User: The target is lipopolysaccharide cholinephosphotransferase from the FCB group.

Target sequence: MISFDIKRVQERLLKMAKEIASILEDHDIPYQIAFGTLLGAVRHKGFIPWDDDFDFFLFDDSYEKAMEVLQKNISQNMFLENEKTEAHFFHGWARIKDTQSDCQYDLYPQDKSYLHHGLCVDLFRIKKMHGKDFADFRFNEAMNYIKRRKKLGLISDEEFITRQKKFEECFEKDKTNSTKEILAYPFDIGKQYPEDVFPLKKYKFEDTTFFGPQNADNILAMRYGDYRKLPPESERHPHYSQVIFKENE

Starting binder: SFEELLEIVDRLQDLASDEWQEIEVLSGDDLEGYFKKQKKVERIFRALRRLRRFIEEQMEEER

Computed backbone of the complex, before any changes:
Amino acid sequence: MISFDIKRVQERLLKMAKEIASILEDHDIPYQIAFGTLLGAVRHKGFIPWDDDFDFFLFDDSYEKAMEVLQKNISQNMFLENEKTEAHFFHGWARIKDTQSDCQYDLYPQDKSYLHHGLCVDLFRIKKMHGKDFADFRFNEAMNYIKRRKKLGLISDEEFITRQKKFEECFEKDKTNSTKEILAYPFDIGKQYPEDVFPLKKYKFEDTTFFGPQNADNILAMRYGDYRKLPPESERHPHYSQVIFKENE
Amino acid sequence: SFEELLEIVDRLQDLASDEWQEIEVLSGDDLEGYFKKQKKVERIFRALRRLRRFIEEQMEEER
Repeated sequence: MISFDIKRVQERLLKMAKEIASILEDHDIPYQIAFGTLLGAVRHKGFIPWDDDFDFFLFDDSYEKAMEVLQKNISQNMFLENEKTEAHFFHGWARIKDTQSDCQYDLYPQDKSYLHHGLCVDLFRIKKMHGKDFADFRFNEAMNYIKRRKKLGLISDEEFITRQKKFEECFEKDKTNSTKEILAYPFDIGKQYPEDVFPLKKYKFEDTTFFGPQNADNILAMRYGDYRKLPPESERHPHYSQVIFKENE
Repeated sequence: SFEELLEIVDRLQDLASDEWQEIEVLSGDDLEGYFKKQKKVERIFRALRRLRRFIEEQMEEER
């Protein structure tokens, strides 16, 4: 069922994340750990024991500089994967791929055409906006995503029209008049409030620290509910089905 | 043929991936619904992984 060493996966991800964070910090580029990575920092002081993902949020106003400095400074064992570096790119977020591993990841089988299939650290772009703008933002990003997939031949004209109609109906219902500021990411229900994020603070994570949001408890409670309660053991599994480390083959 | 069965598993995996994408895009502020749907799709992925392995084992036994 699972055919890899989760601790070795986490060690490689941590090594990658440390280099990425060091580069960003050295260039005064803010970031925060996100999603299961933030949950792990708060609940476990490191990785959730079965976690094979590492997630950063990068802020919109420094995102392009982040891409530039990462492209120039990451080691040759890592590859910055985005719309500029991957000809078949359809994802809505950047990733940094380990060039020294090879993974099977069931959620996005059409990325088999990408240059690299190793372990990755996700770099999600979040944007400050008013709550009333969120539905339109999500709709536009969803449309851009399926336009990229259609252009690459990954979905048919009929499927594109079907998805477009679903998006139009869904996001019309999501419209609000809220003037509250949010920090938003479109492809997951992960909006945050700036007062919970800033000022950023350091969190212990394994043998190091990473920046994260000031009020992680509120962010995690809003997203996960009673997040200190572990899920049932039947739900405790990594996302990858296979991970191969090339240096040991 | 077992090879045809593996092709069917691949197509089921593509459909499950499409469902995952729609959950990521369409859930809005319904966090409980979002996570429930994600868990269902993850169970489908695990079931497909088990089925693939079983088919591959049967192919190896015929060798």

All structures and binding effects here are computed predictions, not experimental measurements.

What happens with glutamate in place of the binder's Asp18, valine in place of Leu31, glutamate in place of Phe35 and leucine in place of Phe45?

Advisor: The starting binder has no reliable placement on the target, so these residues, Asp18 in its first helix and the rest in its second, have no assignable partners. Predicted affinity stays about the same. The variant's placement is also uncertain, and the starting sequence remains the working design.

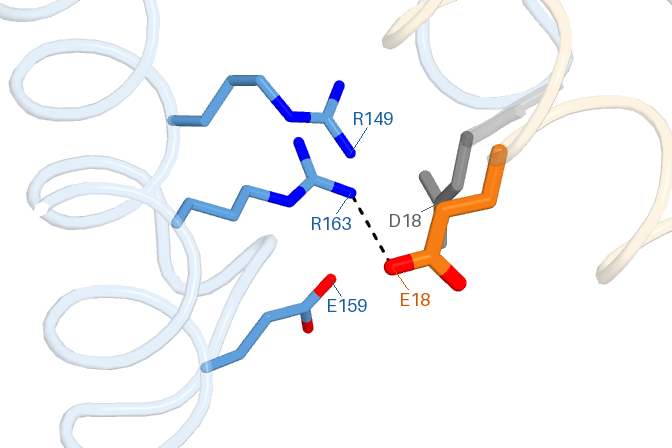
Glutamate (orange) in place of Asp18 (gray), with target Arg149, Glu159 and Arg163 in blue. Throughout, dashed lines are the polar contacts of just the one model drawn; the discussion ignores those that don't recur across predictions.

User: What about leucine in place of Glu22, glutamine in place of Leu26, lysine in place of Tyr34 and glutamate in place of Lys39?

Advisor: Again the old contacts are undefined. Computed binding hardly moves, and the mutations are dropped. Leu22 lies against target Arg163 and Phe167, Gln26 also meets Phe167, and Glu39 finds no lasting partner. Lys34 forms a salt bridge with target Asp188, perhaps offset by the target's positive Arg223 nearby.

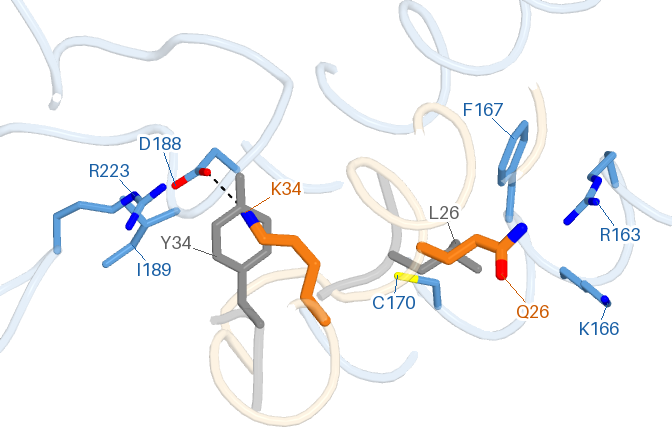
Glutamine in place of Leu26 and lysine in place of Tyr34, with target Phe167, Asp188 and Arg223.

User: And glycine in place of Ser27?

Advisor: Ser27 sits in the loop between the binder's helices, with no established contacts. Predicted affinity increases, and this becomes the working design. The binder now has a defined placement, although Gly27 only grazes target Arg138 and Asp188. Glycine's backbone freedom may allow a turn that seats the helices.

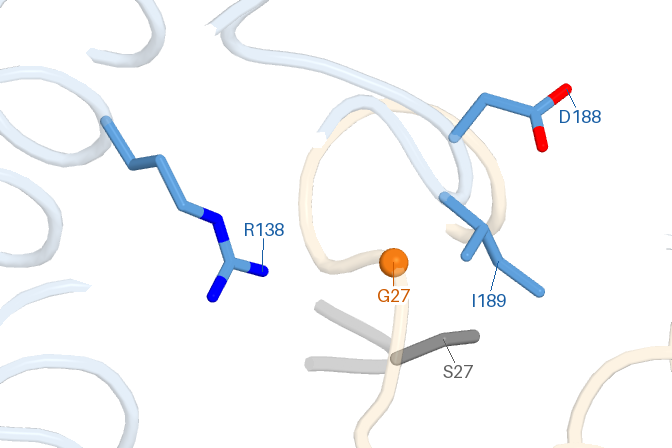
Glycine in place of Ser27, with target Arg138, Asp188 and Ile189.

User: Consider tyrosine in place of both Gln13 and Phe45, asparagine in place of Asp18 and histidine in place of Arg53.

Advisor: Gln13 and Arg53 hydrogen-bond to the target backbone at Asp106 and Met1, respectively. Asp18 pairs with target Arg149, and Phe45 rests on target Asp106 and Leu107. The variant is predicted to bind about equally well and is set aside. Tyr13 meets target Tyr105 and Pro109, while Asn18 and Tyr45 add hydrogen bonds. Lost salt bridges, including Asp18's, may cancel those gains.

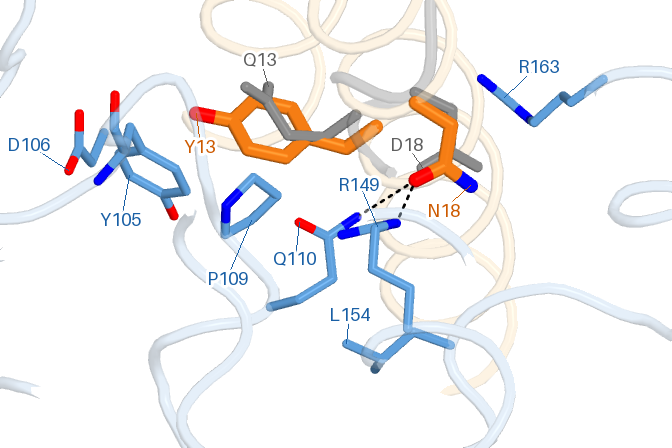
Asparagine in place of Asp18 and tyrosine in place of Gln13, with target Tyr105, Pro109, Gln110 and Arg149.

User: How about glutamate in place of Val25, arginine in place of Leu31 and methionine in place of Arg52?

Advisor: Val25, late in the first helix, nestles among target Ala142, Tyr145, Phe167 and Phe187. Leu31 touches target Ile189, and Arg52 brushes target Gln104. Computed binding goes down, so the working design stands. Glu25 gains a salt bridge to target Arg163 but loses Ala142 and Phe187. A charge probably suits this hydrophobic patch poorly, though the other mutations may contribute.

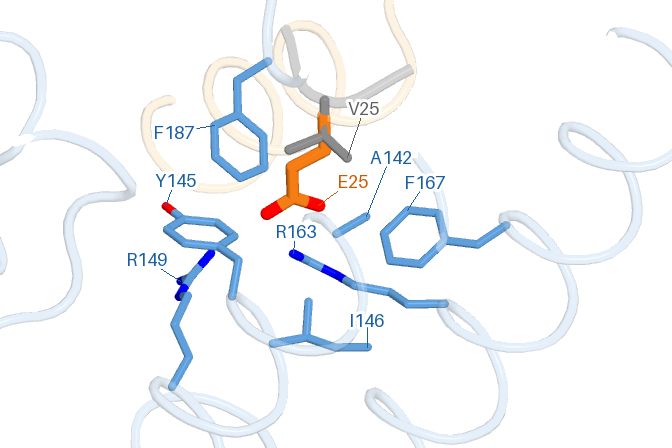
Glutamate in place of Val25, with target Ala142, Tyr145, Arg163 and Phe187.

User: What does histidine in place of Lys39 do?

Advisor: Lys39, in the second helix, makes a salt bridge with target Glu235. Predicted affinity is essentially unchanged, and lysine stays. Histidine hydrogen-bonds to the same glutamate, which may make up for the lost charge pair.

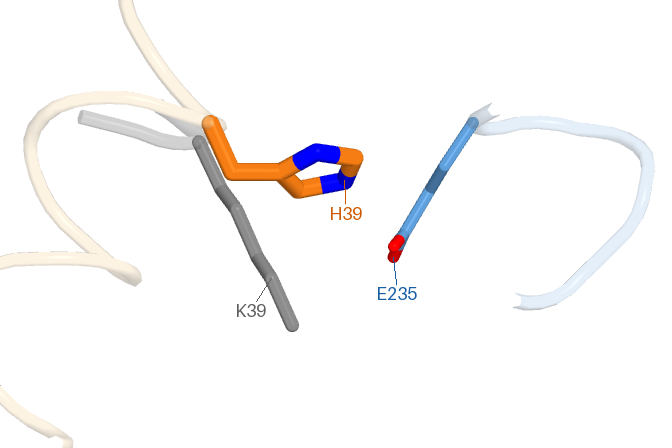
Histidine in place of Lys39, with target Glu235.

User: What about asparagine in place of both Gln13 and Glu24, isoleucine in place of Leu31 and phenylalanine in place of Tyr34?

Advisor: Gln13 bonds to the backbone of target Asp106, and Leu31 touches target Ile189. Glu24 hydrogen-bonds to target Tyr108 but lies near the target's negative Asp188, to which Tyr34 bonds. Together the mutations are expected to enhance affinity, and all enter the working design.

Asn13 and Asn24 keep the backbone bonds, Phe34 still leans on Asp188, and Ile31 makes only light contact. The binder's Gln38 gains a hydrogen bond to target Arg223. Less repulsion near Asp188 is a plausible cause, but no mutation is tested alone.

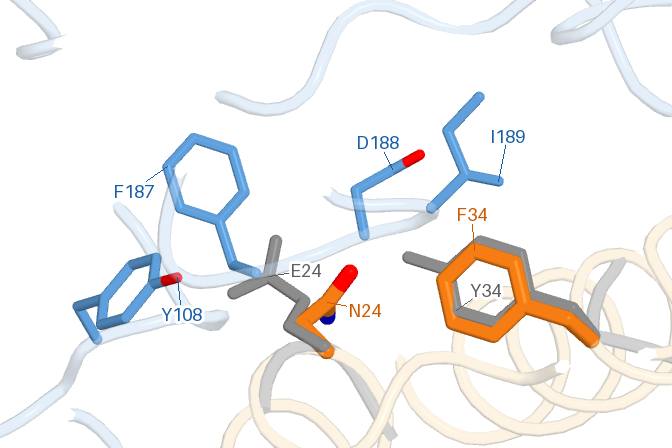
Asparagine in place of Glu24 and phenylalanine in place of Tyr34, with target Tyr108, Asp188 and Ile189.

User: And histidine in place of Phe34, methionine in place of Phe35 and lysine in place of Arg46?

Advisor: These second-helix residues lie against target Asp188, Arg223 and His237, respectively. Predicted affinity decreases sharply, and the variant is discarded. His34 hydrogen-bonds to Asp188, Met35 shifts to target Tyr224, and Lys46 leaves His237 for the backbone of target Ser234. The binder's Gln38 also loses its bond to Arg223. The broad, flat groups of the old residues may fit better, but individual effects cannot be separated.

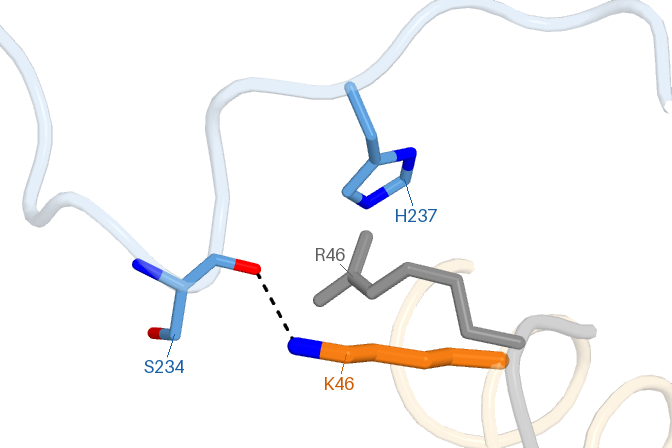
Lysine in place of Arg46, with target Ser234 and His237.

User: What happens with alanine in place of Val25?

Advisor: Valine's side chain now contacts target Ala142 and Tyr145, and its backbone bonds to target Arg138. The variant is predicted to bind worse, so valine stays. Alanine keeps the backbone bond but loses both side-chain contacts, probably because a methyl group is too short to reach them.

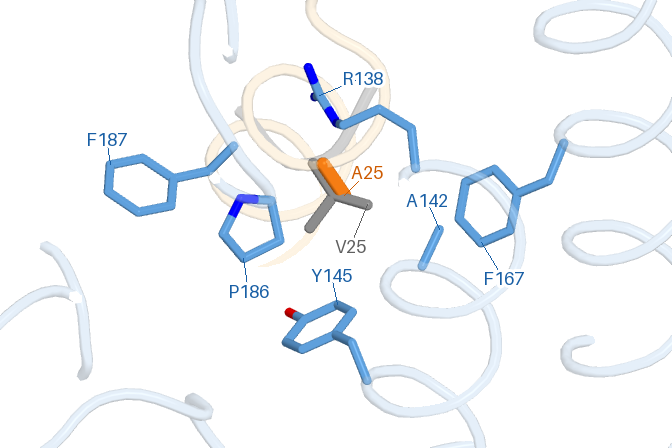
Alanine in place of Val25, with target Arg138, Ala142 and Tyr145.

User: And leucine in place of Gln38?

Advisor: Gln38 hydrogen-bonds from the second helix to target Arg223. This mutation is expected to reduce affinity and is not kept. Leucine makes no persistent contact, suggesting that this charged part of the target needs a polar partner.

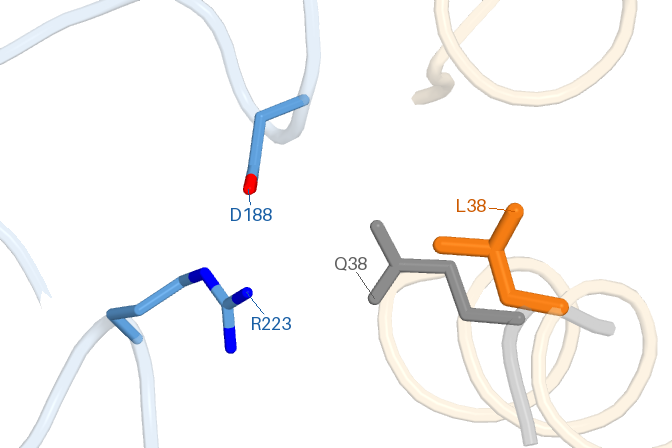
Leucine in place of Gln38, with target Asp188 and Arg223.

User: What about leucine in place of Val25?

Advisor: Valine touches target Ala142 and Tyr145 and bonds through its backbone to Arg138. Computed binding goes up, and Leu25 joins the working design. It keeps those contacts and also reaches target Glu141 and Phe187, apparently filling the patch more completely. Along the same helix, the binder's Asp14 gains a salt bridge to target Arg149, and its Asp18 a hydrogen bond to Tyr145.

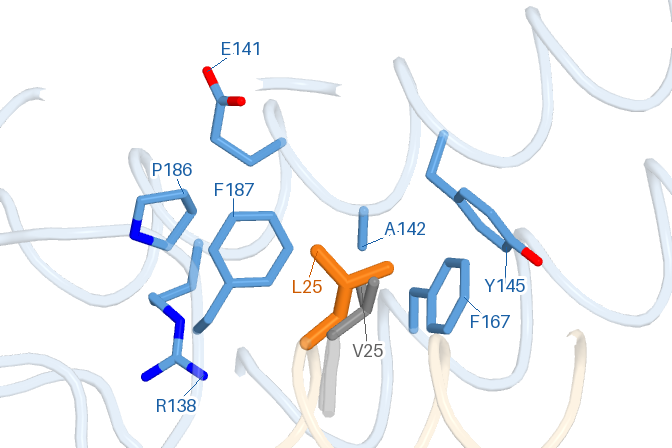
Leucine in place of Val25, with target Glu141, Ala142, Tyr145 and Phe187.

User: How does glutamate in place of Gly28 fare?

Advisor: This loop glycine skims target Asp188 and Ile189. Predicted affinity decreases, so glycine is retained. Glutamate finds no stable partner. It may restrict the turn or bring unwelcome negative charge toward Asp188, though the contacts establish neither.

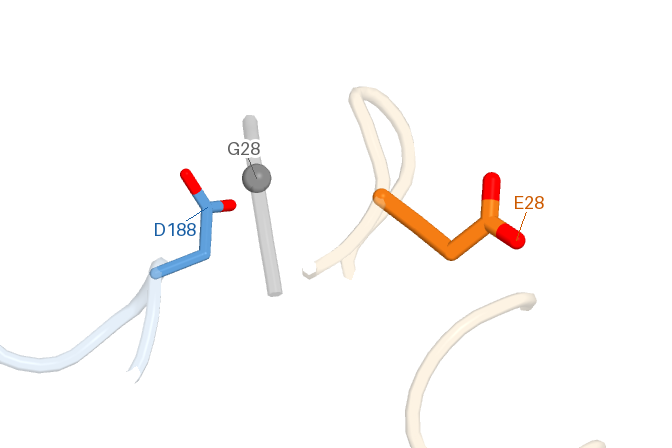
Glutamate in place of Gly28, with target Asp188.

User: Consider alanine in place of Leu25, arginine in place of Lys39, tyrosine in place of Arg46 and lysine in place of Glu57.

Advisor: Leu25 fills the patch around target Tyr145, Lys39 pairs with target Glu235, Arg46 rests on target His237, and Glu57 has no regular partner. The variant is predicted to bind worse and is dropped. Ala25 retains only its backbone bond, Arg39 scarcely reaches Glu235, Tyr46 stays on His237, and Lys57 remains unengaged. Lost packing at position 25 probably contributes, given the earlier alanine result.

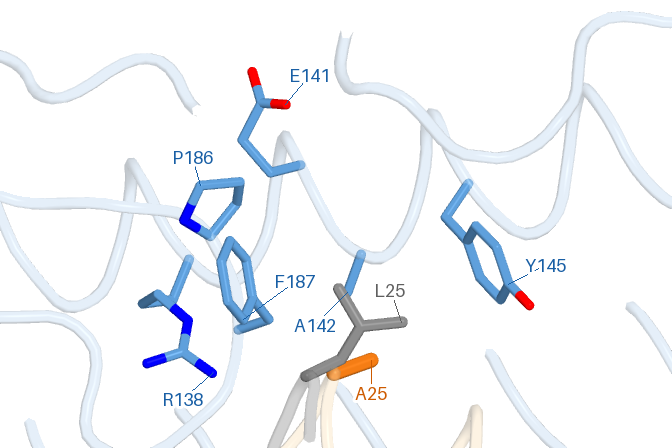
Alanine in place of Leu25, with target Glu141, Ala142, Tyr145 and Phe187.

User: What does lysine in place of Arg49 do?

Advisor: From the second helix, Arg49 forms a salt bridge with target Asp106, bonds to the backbone of target His239 and touches target Ser241. Computed binding goes down, and arginine stays. Lysine only brushes Asp106, so charge alone seems insufficient without arginine's reach and hydrogen-bonding guanidinium group.

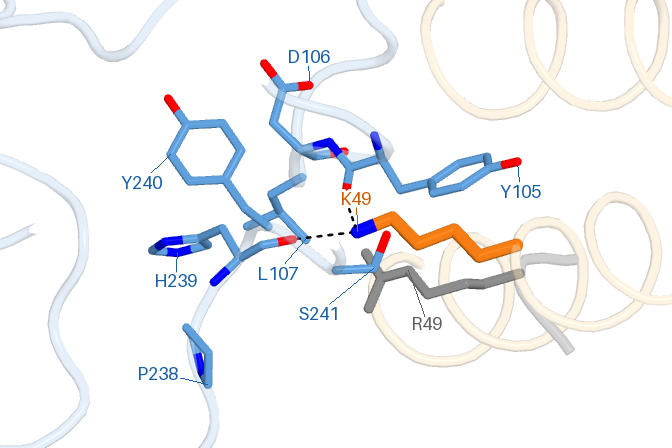
Lysine in place of Arg49, with target Asp106, His239 and Ser241.

User: And glutamate in place of Asp14?

Advisor: Asp14 hydrogen-bonds to target Gln110 and pairs with target Arg149. Predicted affinity holds about level, leaving the working design unchanged. Glutamate preserves both interactions and adds contact with target Leu154, so either acid appears to serve.

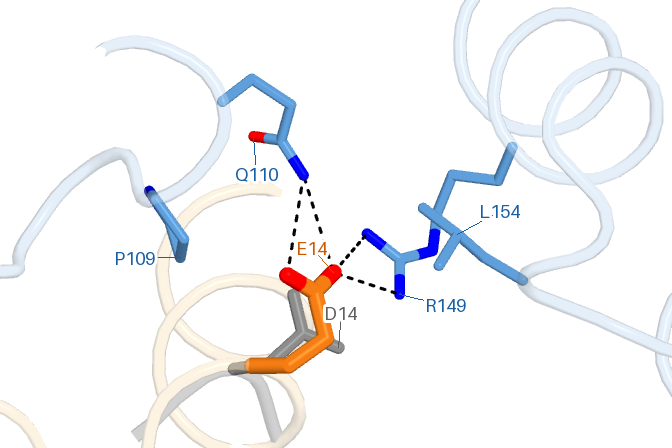
Glutamate in place of Asp14, with target Gln110, Arg149 and Leu154.

User: What if glutamate in place of Asp14 comes with alanine in place of Leu25 and glutamine in place of Gly28?

Advisor: Asp14 engages target Gln110 and Arg149, Leu25 occupies the hydrophobic patch, and Gly28 lightly touches target Asp188 and Ile189. The combination is expected to reduce affinity greatly and is rejected. The binder no longer has a dependable placement, so new contacts cannot be read. Since Glu14 alone is tolerated, lost packing together with an altered loop is the likelier cause.

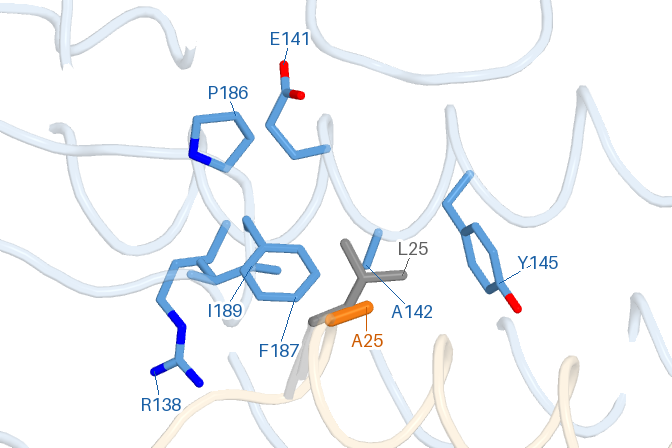
Alanine in place of Leu25, with target Arg138, Ala142, Tyr145 and Phe187.

User: How about phenylalanine in place of Leu25?

Advisor: Leucine contacts target Glu141, Ala142, Tyr145 and Phe187. The variant is predicted to bind far worse, so leucine remains. The ring trades Glu141 and Phe187 for target Phe167 and Pro186, while the binder's Asn13, Asp14 and Ser17 lose polar interactions. A bulky, rigid ring may push the first helix out of position.

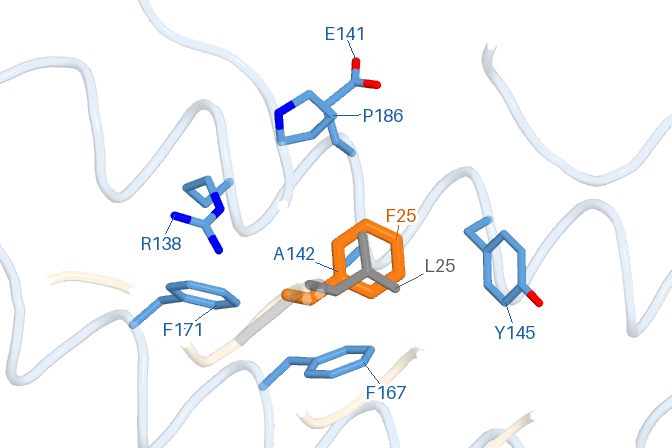
Phenylalanine in place of Leu25, with target Ala142, Tyr145, Phe167 and Pro186.

User: What about arginine in place of both Gln38 and Lys39, with isoleucine in place of Phe45?

Advisor: In the current working design, Gln38 just grazes target Asp188, Lys39 pairs with target Glu235, and Phe45 lies on target Asp106 and Leu107. Predicted affinity increases, and all the mutations are kept. Arg38 forms a salt bridge with Asp188 despite the nearby target Arg223, Arg39 maintains the Glu235 pair, and Ile45 rests on Leu107. The binder's Trp20 also gains contact with target Phe187. The new salt bridge may help, but its effect is not isolated.

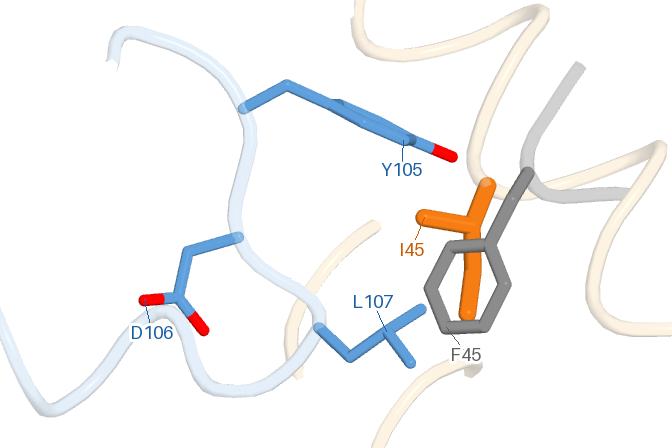
Isoleucine in place of Phe45, with target Tyr105, Asp106 and Leu107.

User: Which design is best overall, and what does this target want from a binder?

Advisor: That last variant is best, and it is predicted to bind far better than the start.

Final binder: SFEELLEIVDRLNDLASDEWQEINLLGGDDIEGFFKKRRKVERIIRALRRLRRFIEEQMEEER

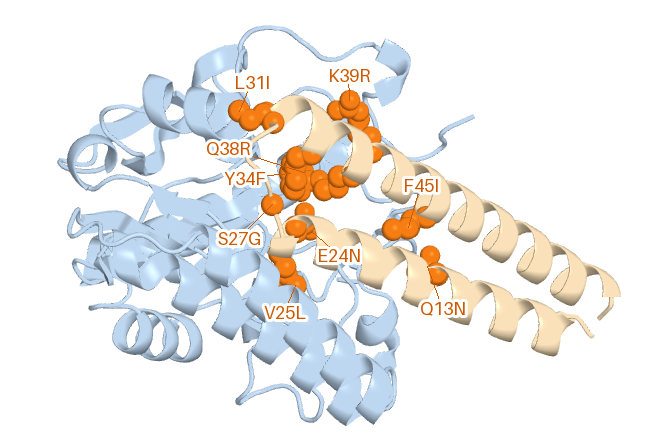
The final complex, with the target pale blue, the binder pale orange and side chains that differ from the start as orange spheres.

The predictions favor a medium-sized aliphatic side chain at binder position 25, against target Ala142 and Tyr145, with leucine the best of those tried. Nearby, Trp20 covers target Leu107, Tyr108 and Phe187, and Leu26 covers target Phe167, Cys170 and Phe171. Acids at binder positions 10, 14, 18 and 22 complement the target's Lys112, Arg149, Arg163 and Lys166. In the loop, glycine is preferred at 27 and 28.

Near target Asp188, the favored design has neutral Asn24 and positive Arg38, though both arrive with other mutations. Its second helix sets Ile31 and Phe35 against target Tyr224, Arg39 against target Glu235, Ile45 against target Leu107 and Arg46 against target His237. Arginine is preferred over lysine at binder position 49, although in the final complex it contacts only target Tyr105.

The predictions argue against alanine, phenylalanine and probably glutamate at binder position 25, glutamate at 28, leucine at 38, and the combination of His34, Met35 and Lys46.